Substitutions in a minibinder against the RelE toxin

The target was the mRNA-degrading endonuclease RelE of a RelBE toxin-antitoxin system from Bacteroidota.

Target sequence: MKVDFLAKFDKDVDNILDKSILEDIADVIETVELAENITELKNIKKLVGFKNAYRIKIGKYRIGFFFENQTVEFARVVHRKDIYKIFP

Starting binder sequence: HPSREEEIREARREFEELFSELRSLLERHERSGGLDEGVERALKRTERKFKEVKRTYKPVDREFVLERTKVLIMILDLKERIREARRRRQ

Modelled complex:
């Protein structure tokens, strides 16, 4: 699938100091690039009450993204305690 | 000012240089058994270069999110190895 990134996602990555979490983030991005559809993604949840908004679980972190027209737009990556305050 | 395509080509070259530098520093660290204290100084210079590359190519930064993440992973990995080597000498 096609990938795109919000500027806030890049800033969120810069704030992560856990190498294991950063490795998992890179693996998710690469997996999305190779996948043909969103149903191939693991640890994914569609957010109820929001159009095209999804979450991926990575340990204690969450990736928030939008999906439309075969494009995944990575919006945020933060600790699970913070994701519901800022995403979508 | 350069075109967007030219800017992307320049940024790609800079990231390739950063990867090459970090691989070389890791090899230096490993070859010395962690005793080459110049590696940490060189890593600090590489970190400054990484910050400058990010600032310089901000208009095309979305094209390189994965590359920036991988550079950051390599930096953190080498820092961890340097800390472990220092701990073993104490």
């Amino acid at each position: 699938m096609k990938v795109d990134f919000l500027a806030k996602f890049d800033k969120d990555v810069d704030n992560i100091l856990d190498k294991s979490i950063l490795e998992d983030i890179a693996d998710v991005i690469e997996t999305v690039e190779l996948a043909e559809n969103i149903t191939e993604l693991k640890n994914i949840k569609k957010l109820v009450g929001f159009k095209n908004a999804y979450r991926i679980k990575i340990g204690k972190y969450r990736i928030g993204f939008f999906f439309e027209n075969q494009t995944v737009e990575f919006a945020r990556v933060v600790h699970r305690k913070d994701i519901y305050k800022i995403f979508p | 000012h350069p075109s967007r395509e030219e800017e992307i080509r320049e940024a790609r070259r800079e990231f390739e240089e950063l990867f090459s530098e970090l691989r070389s520093l890791l090899e230096r660290h490993e070859r010395s058994g962690g005793l080459d204290e110049g590696v940490e100084r060189a890593l600090k210079r590489t970190e400054r270069k990484f910050k400058e590359v990010k600032r310089t190519y901000k208009p095309v930064d979305r094209e390189f999110v994965l590359e920036r993440t991988k550079v950051l992973i390599m930096i953190l990995d080498l820092k961890e190895r340097i800390r472990e080597a220092r701990r073993r000498r104490q």

Every structure and binding outcome described here came from computation, not from experimental measurement.

Design 1. With R62Y, predicted engagement of the target stayed about the same. Binder R62, on helix 3, had hydrogen-bonded to the backbone of target F5, whereas tyrosine lay against target V3, F5, I29 and E33. The added packing may have offset the lost bond. The starting binder remained the parent sequence, the best so far and the base for further substitutions.

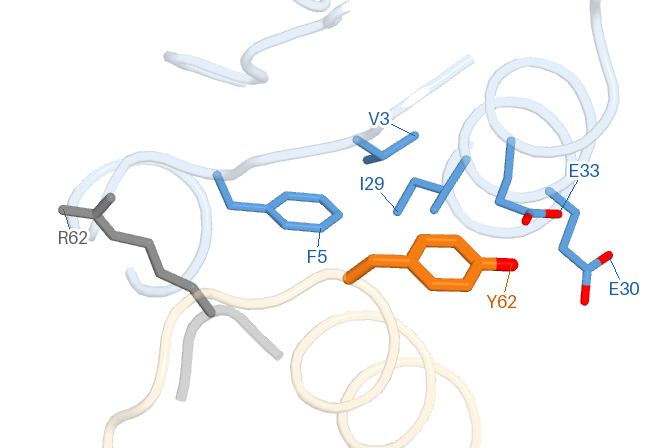
R62Y near target V3, F5, I29 and E33, with the old binder laid onto the new pose (old side chain gray, new one orange, target residues blue). The close-ups each come from a single predicted structure, whose polar contacts are dashed; some don't hold up in repeat predictions, and the text doesn't count them.

Design 2. With R68K+I73A included, the binder was predicted to outbind the parent sequence by a wide margin. On helix 3, lysine kept arginine's salt bridge to target D10, added one to target D14 and hydrogen-bonded to the D10 backbone. Alanine touched only target L22, where isoleucine had also met K19 and E23. Better charge pairing or a closer fit of the helix could explain the gain, but neither substitution was tested alone. Both were carried forward.

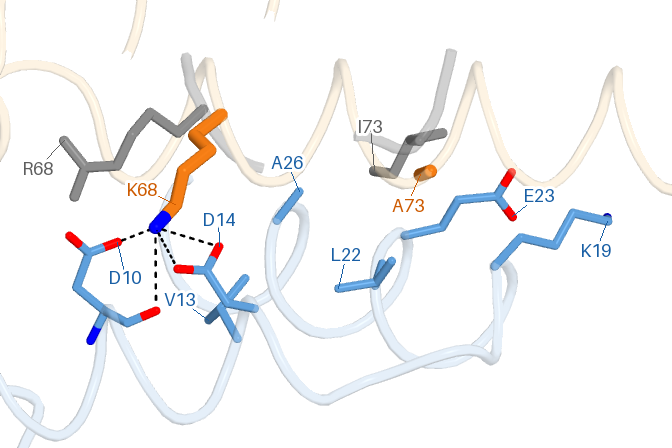
R68K+I73A with target D10, D14, K19, L22 and E23.

Design 3. In short, L66M made predicted binding far worse. Methionine at this helix 3 position met target A26, I29 and E30, just as leucine had. Binder T69 lost target I25 while binder R62 gained packing, so the contacts did not readily explain so large a drop.

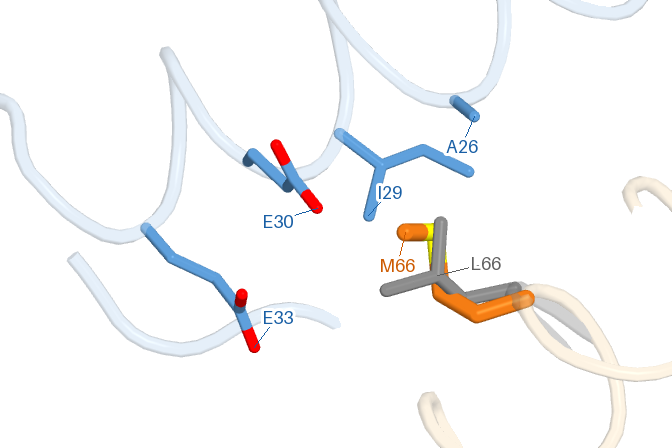
L66M with target A26, I29, E30 and E33.

Design 4. V65K+K68W was expected to weaken the complex greatly, and the variant could not be placed reliably on the target. In the parent sequence, binder V65 on helix 3 rested against target F5, F9 and D10, and binder K68 paired with target D10 and D14. Putting a charge against aromatic rings, or a bulky neutral ring between the acids, may have disrupted the fit.

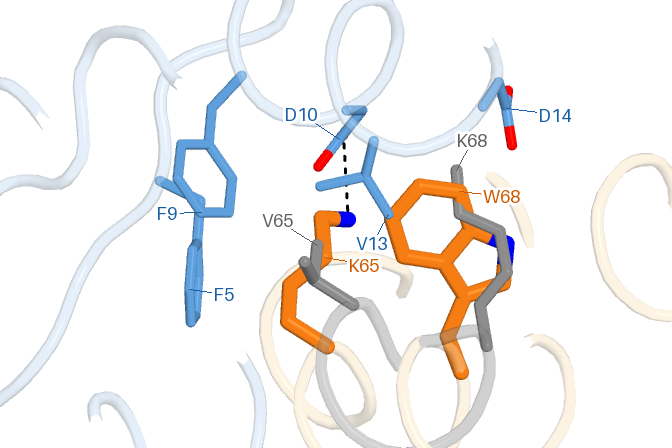
V65K+K68W with target F5, F9, D10 and D14.

Design 5. The L66V variant, built from the parent sequence, was computed to be the weaker binder. Valine still touched target I29 and E30 but no longer reached A26, and binder K68 lost its bonds to target D14 and the D10 backbone. Together with L66M, this suggested that the site favored leucine's particular shape, beyond hydrophobicity alone.

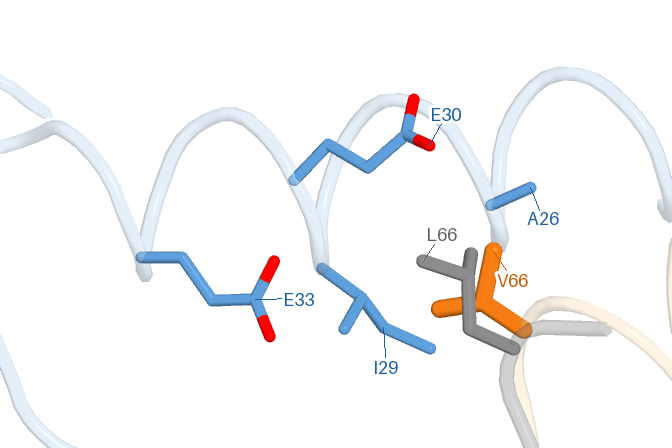
L66V with target A26, I29, E30 and E33.

Design 6. With V65L+L76N, modelled engagement of the target waned. Binder L65 kept valine's partners. Farther along helix 3, asparagine hydrogen-bonded to the backbone of target loop residues I16 and L17 but gave up leucine's packing against target K19, whose salt bridge to binder D77 also disappeared. The new hydrogen bonds may not have repaid the cost of removing a polar group from water.

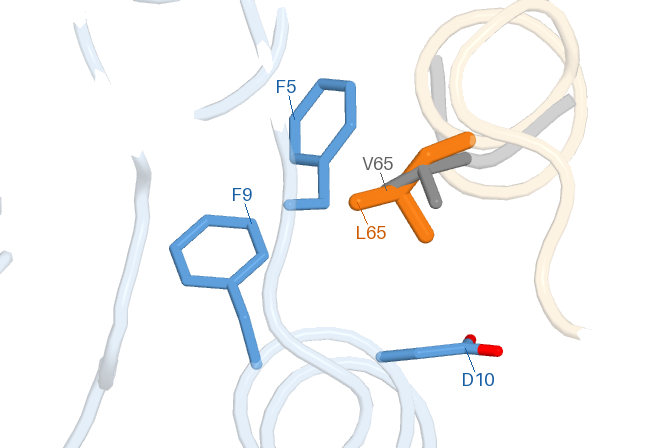
V65L with target F5, F9 and D10.

Design 7. With K68R+T69I included, the binder was predicted to track the parent sequence closely. Arginine retained only the salt bridge to target D10, and isoleucine kept threonine's contacts with target V13 and L22 but not I25. Either positive residue thus seemed acceptable at binder position 68, although T69I could have masked a loss. The parent sequence was kept.

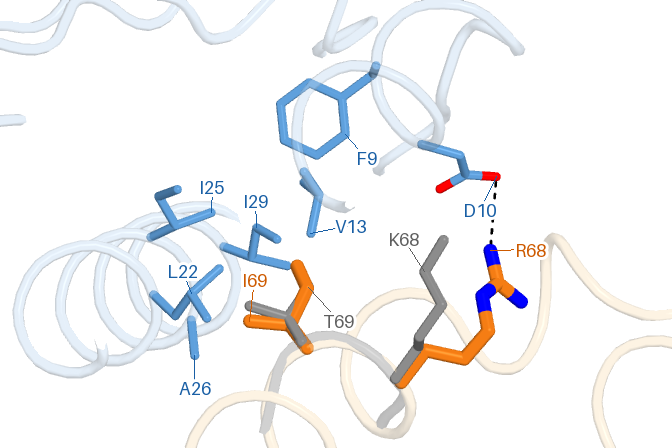
K68R+T69I with target D10, V13, L22 and I25.

Design 8. For K54A+V65L, the prediction was, in brief, far worse. Binder K54 on helix 2 had only grazed target D14, and alanine made no lasting contact. Leucine exchanged target D10 for I29 while staying on F5 and F9, and binder K68 lost its backbone hydrogen bond. The larger side chain may have nudged helix 3, though removing a positive charge near target D14 could also have contributed.

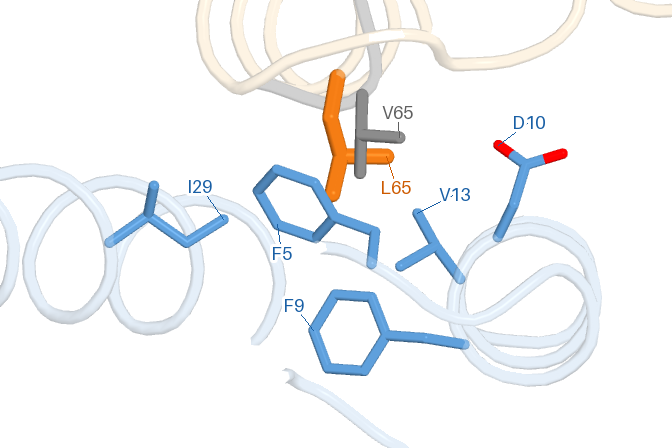
V65L with target F5, F9, D10 and I29.

Design 9. L72M was expected to strengthen the complex. Leucine on helix 3 had scarcely reached target V13, D14 and L22, whereas methionine settled against them. Its longer, flexible side chain probably filled space that leucine had left open. The substitution joined the parent sequence.

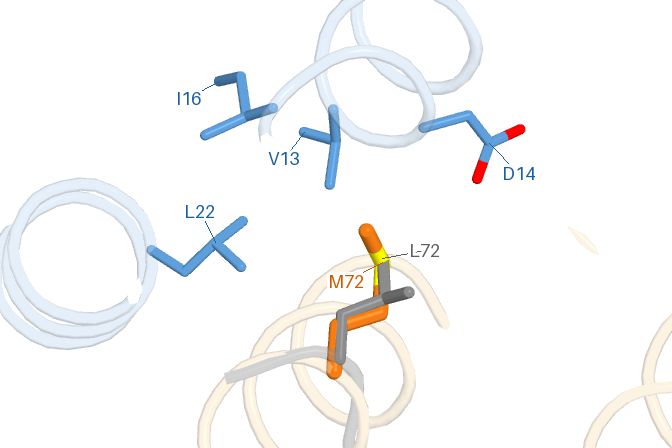
L72M with target V13, D14, I16 and L22.

Design 10. The V65I+M72W variant was built from this new parent sequence and was modelled as much the weaker binder. Isoleucine kept valine's partners. Tryptophan left target V13 and D14 for L17 and the I16 backbone, while still touching L22. Binder K68 lost its bonds to target D14 and the D10 backbone, so added bulk at either position may have displaced it.

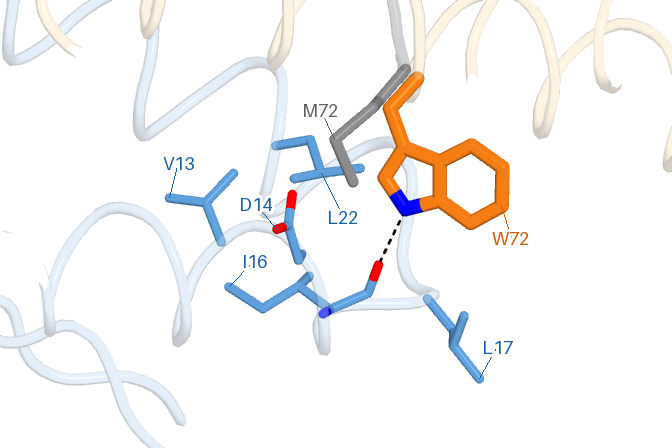
M72W with target V13, D14, I16, L17 and L22.

Design 11. With E7L+D61M, predicted engagement of the target intensified. Binder D61 on helix 3 had held a negative charge close to target D10, while the neutral methionine merely brushed it. Binder position 7, on helix 1, made no sustained target contact before or after. Relief of repulsion was a plausible cause, though the substitutions were not tested separately. Both were carried forward.

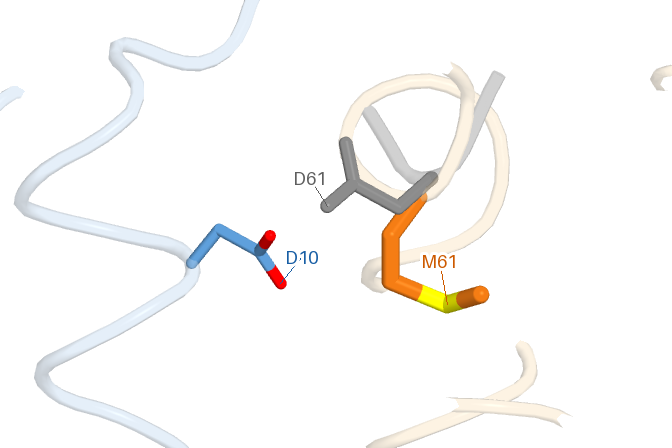
D61M with target D10.

Design 12. With K68H+T69K included, the binder was predicted to fall far short of the parent sequence, and no dependable bound arrangement emerged. Histidine, mostly neutral, would be a poor replacement for lysine beside target D10 and D14. T69K also put a charge where threonine had met the hydrophobic target residues L22 and I25. Either change could have been responsible.

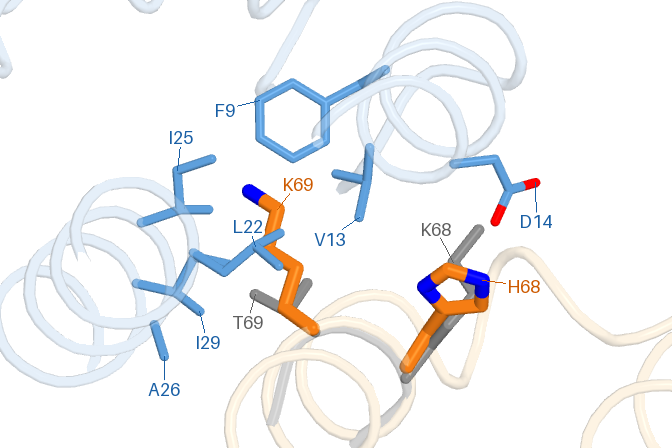
K68H+T69K, laid onto the earlier design's pose, with target V13, D14, L22 and I25.

Design 13. Put simply, M61Y+K68F left computed binding far worse. Tyrosine lay against target A7 and D10 and hydrogen-bonded to the A7 backbone. Phenylalanine preserved lysine's contact with target V13 but none of its polar bonds to D10 and D14. That loss probably outweighed anything the tyrosine added.

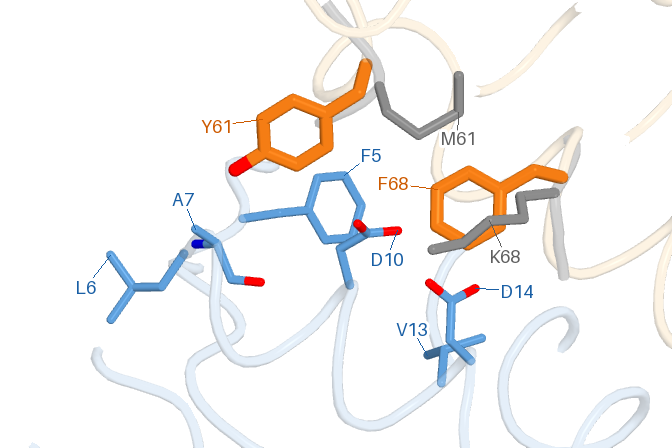
M61Y+K68F with target A7, D10, V13 and D14.

Design 14. R62D+K68M was expected to weaken the complex severely. Methionine, similar to lysine in shape but uncharged, kept only the contact with target V13. Aspartate lost arginine's hold on target A7 and the F5 backbone and brought a negative charge near target D10. Both changes seemed ill suited to this acidic patch.

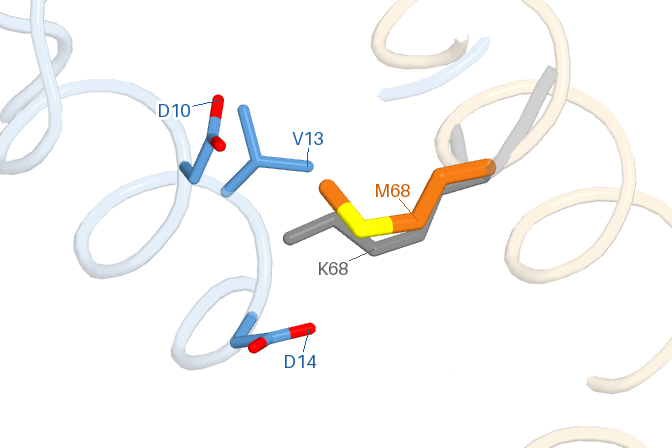
K68M with target D10, V13 and D14.

Design 15. Built from the parent sequence, the L76H+D77A variant was the weaker binder in prediction. Histidine met target L17 and K19 as leucine had, while the adjacent alanine touched target K19 without aspartate's salt bridge. The missing charge pair or the more polar ring could have accounted for the decline.

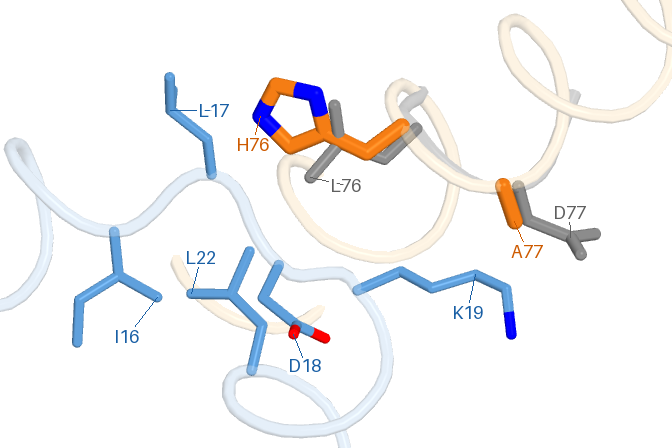
L76H+D77A with target L17, K19 and L22.

Design 16. With L76M+D77Y, computed engagement of the target fell sharply. Methionine kept target L17 and K19 and also reached L22, and tyrosine lay against target K19 but could not pair with its charge. Loss of the salt bridge was again a likely factor, although the contacts did not explain why the drop exceeded that in design 15.

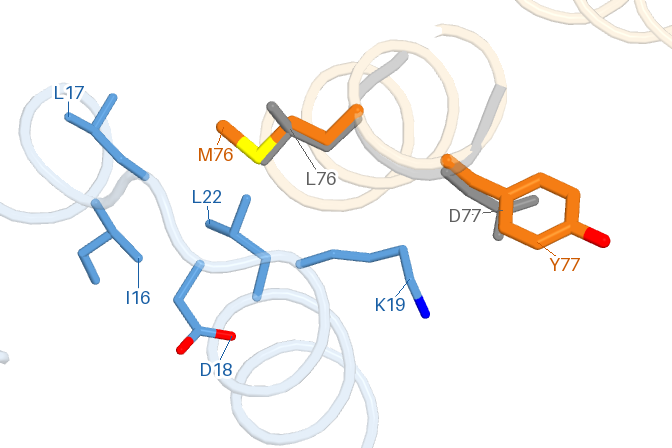
L76M+D77Y with target L17, K19 and L22.

Design 17. With L66R+L76I included, the binder was expected to underperform the parent sequence greatly. Isoleucine retained target L17 and K19. Arginine formed salt bridges with target E30 and E33 but left A26, and binder K70 lost its own bridge to E30. The new charge pairs, including one between binder E80 and target K19, apparently could not replace leucine's fit at position 66, though L76I may have shared the cost.

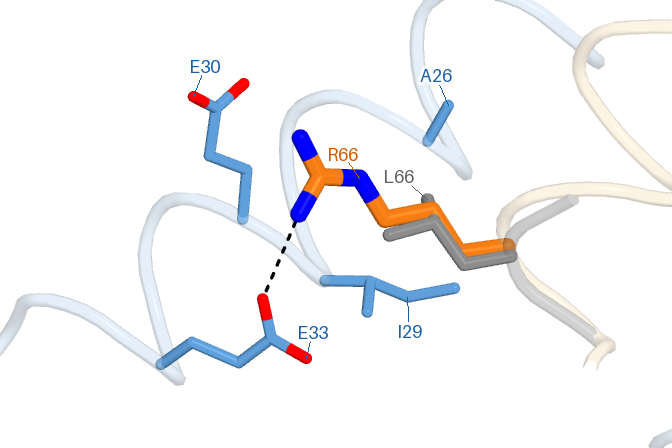
L66R with target A26, I29, E30 and E33.

Design 18. For R62I+K68I, the computed verdict was far worse. Binder I62 rested on target F5 without arginine's backbone hydrogen bond or its contact with target A7. Binder I68 only skimmed target D10 and D14, leaving those acids without the lysine that had paired with them.

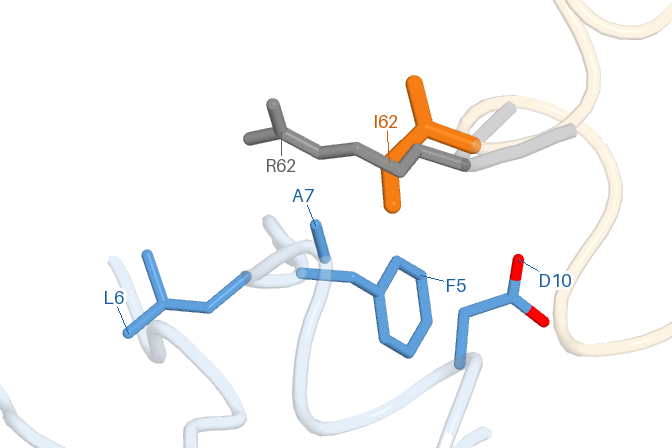
R62I with target F5, L6, A7 and D10.

Design 19. R62I alone was expected to leave the complex about as strong as before. Isoleucine replaced arginine's interactions with packing against target F5 and D10, so the backbone hydrogen bond again appeared dispensable. This pointed to K68I as the main cause of the loss in design 18. The parent sequence was kept.

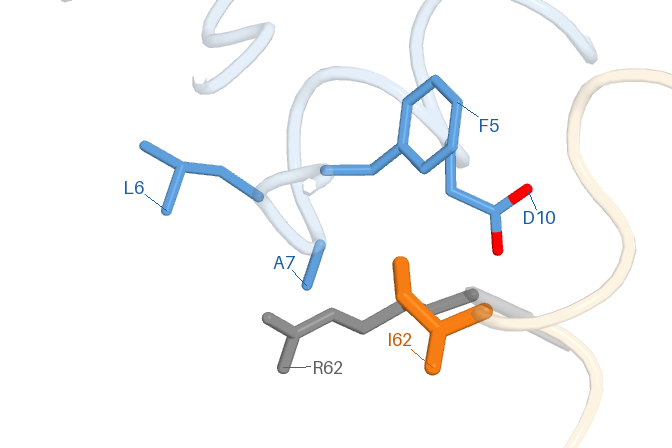
R62I beside target F5, L6, A7 and D10.

The best overall was design 11, which carried E7L+D61M+R68K+L72M+I73A and was predicted to bind far better than the starting binder, with a confidently modelled interface.

Final sequence: HPSREELIREARREFEELFSELRSLLERHERSGGLDEGVERALKRTERKFKEVKRTYKPVMREFVLEKTKVMAMILDLKERIREARRRRQ

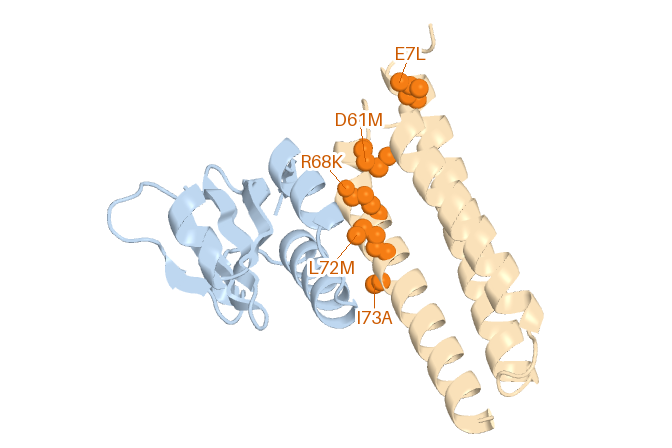
The final complex, with the target pale blue, the binder pale orange and side chains that differ from the start as orange spheres.

The predictions favored an interface carried by binder helix 3, with a closely fitted, largely hydrophobic center. Binder V65 lay on target F5 and F9, binder L66 on target A26 and I29, binder T69 on target L22 and I25, binder M72 on target V13 and L22, and binder L76 on target L17. Single substitutions supported leucine at 66 and methionine at 72, whereas the evidence for valine at 65, leucine at 76 and a small residue at 73 came only from pairs.

Around that center, the predictions favored complementary charge, most clearly a positive side chain at binder position 68 facing target D10 and D14. The best design also paired binder K54 with target D14, binder K70 with target E30 and binder D77 with target K19, while position 62 tolerated arginine, tyrosine or isoleucine. The changes to avoid, judged mostly from paired substitutions, were removing the charge at 68 or 77, placing an acid near target D10, introducing a positive charge at 65, 66 or 69, and adding bulk beyond valine at 65 or methionine at 72.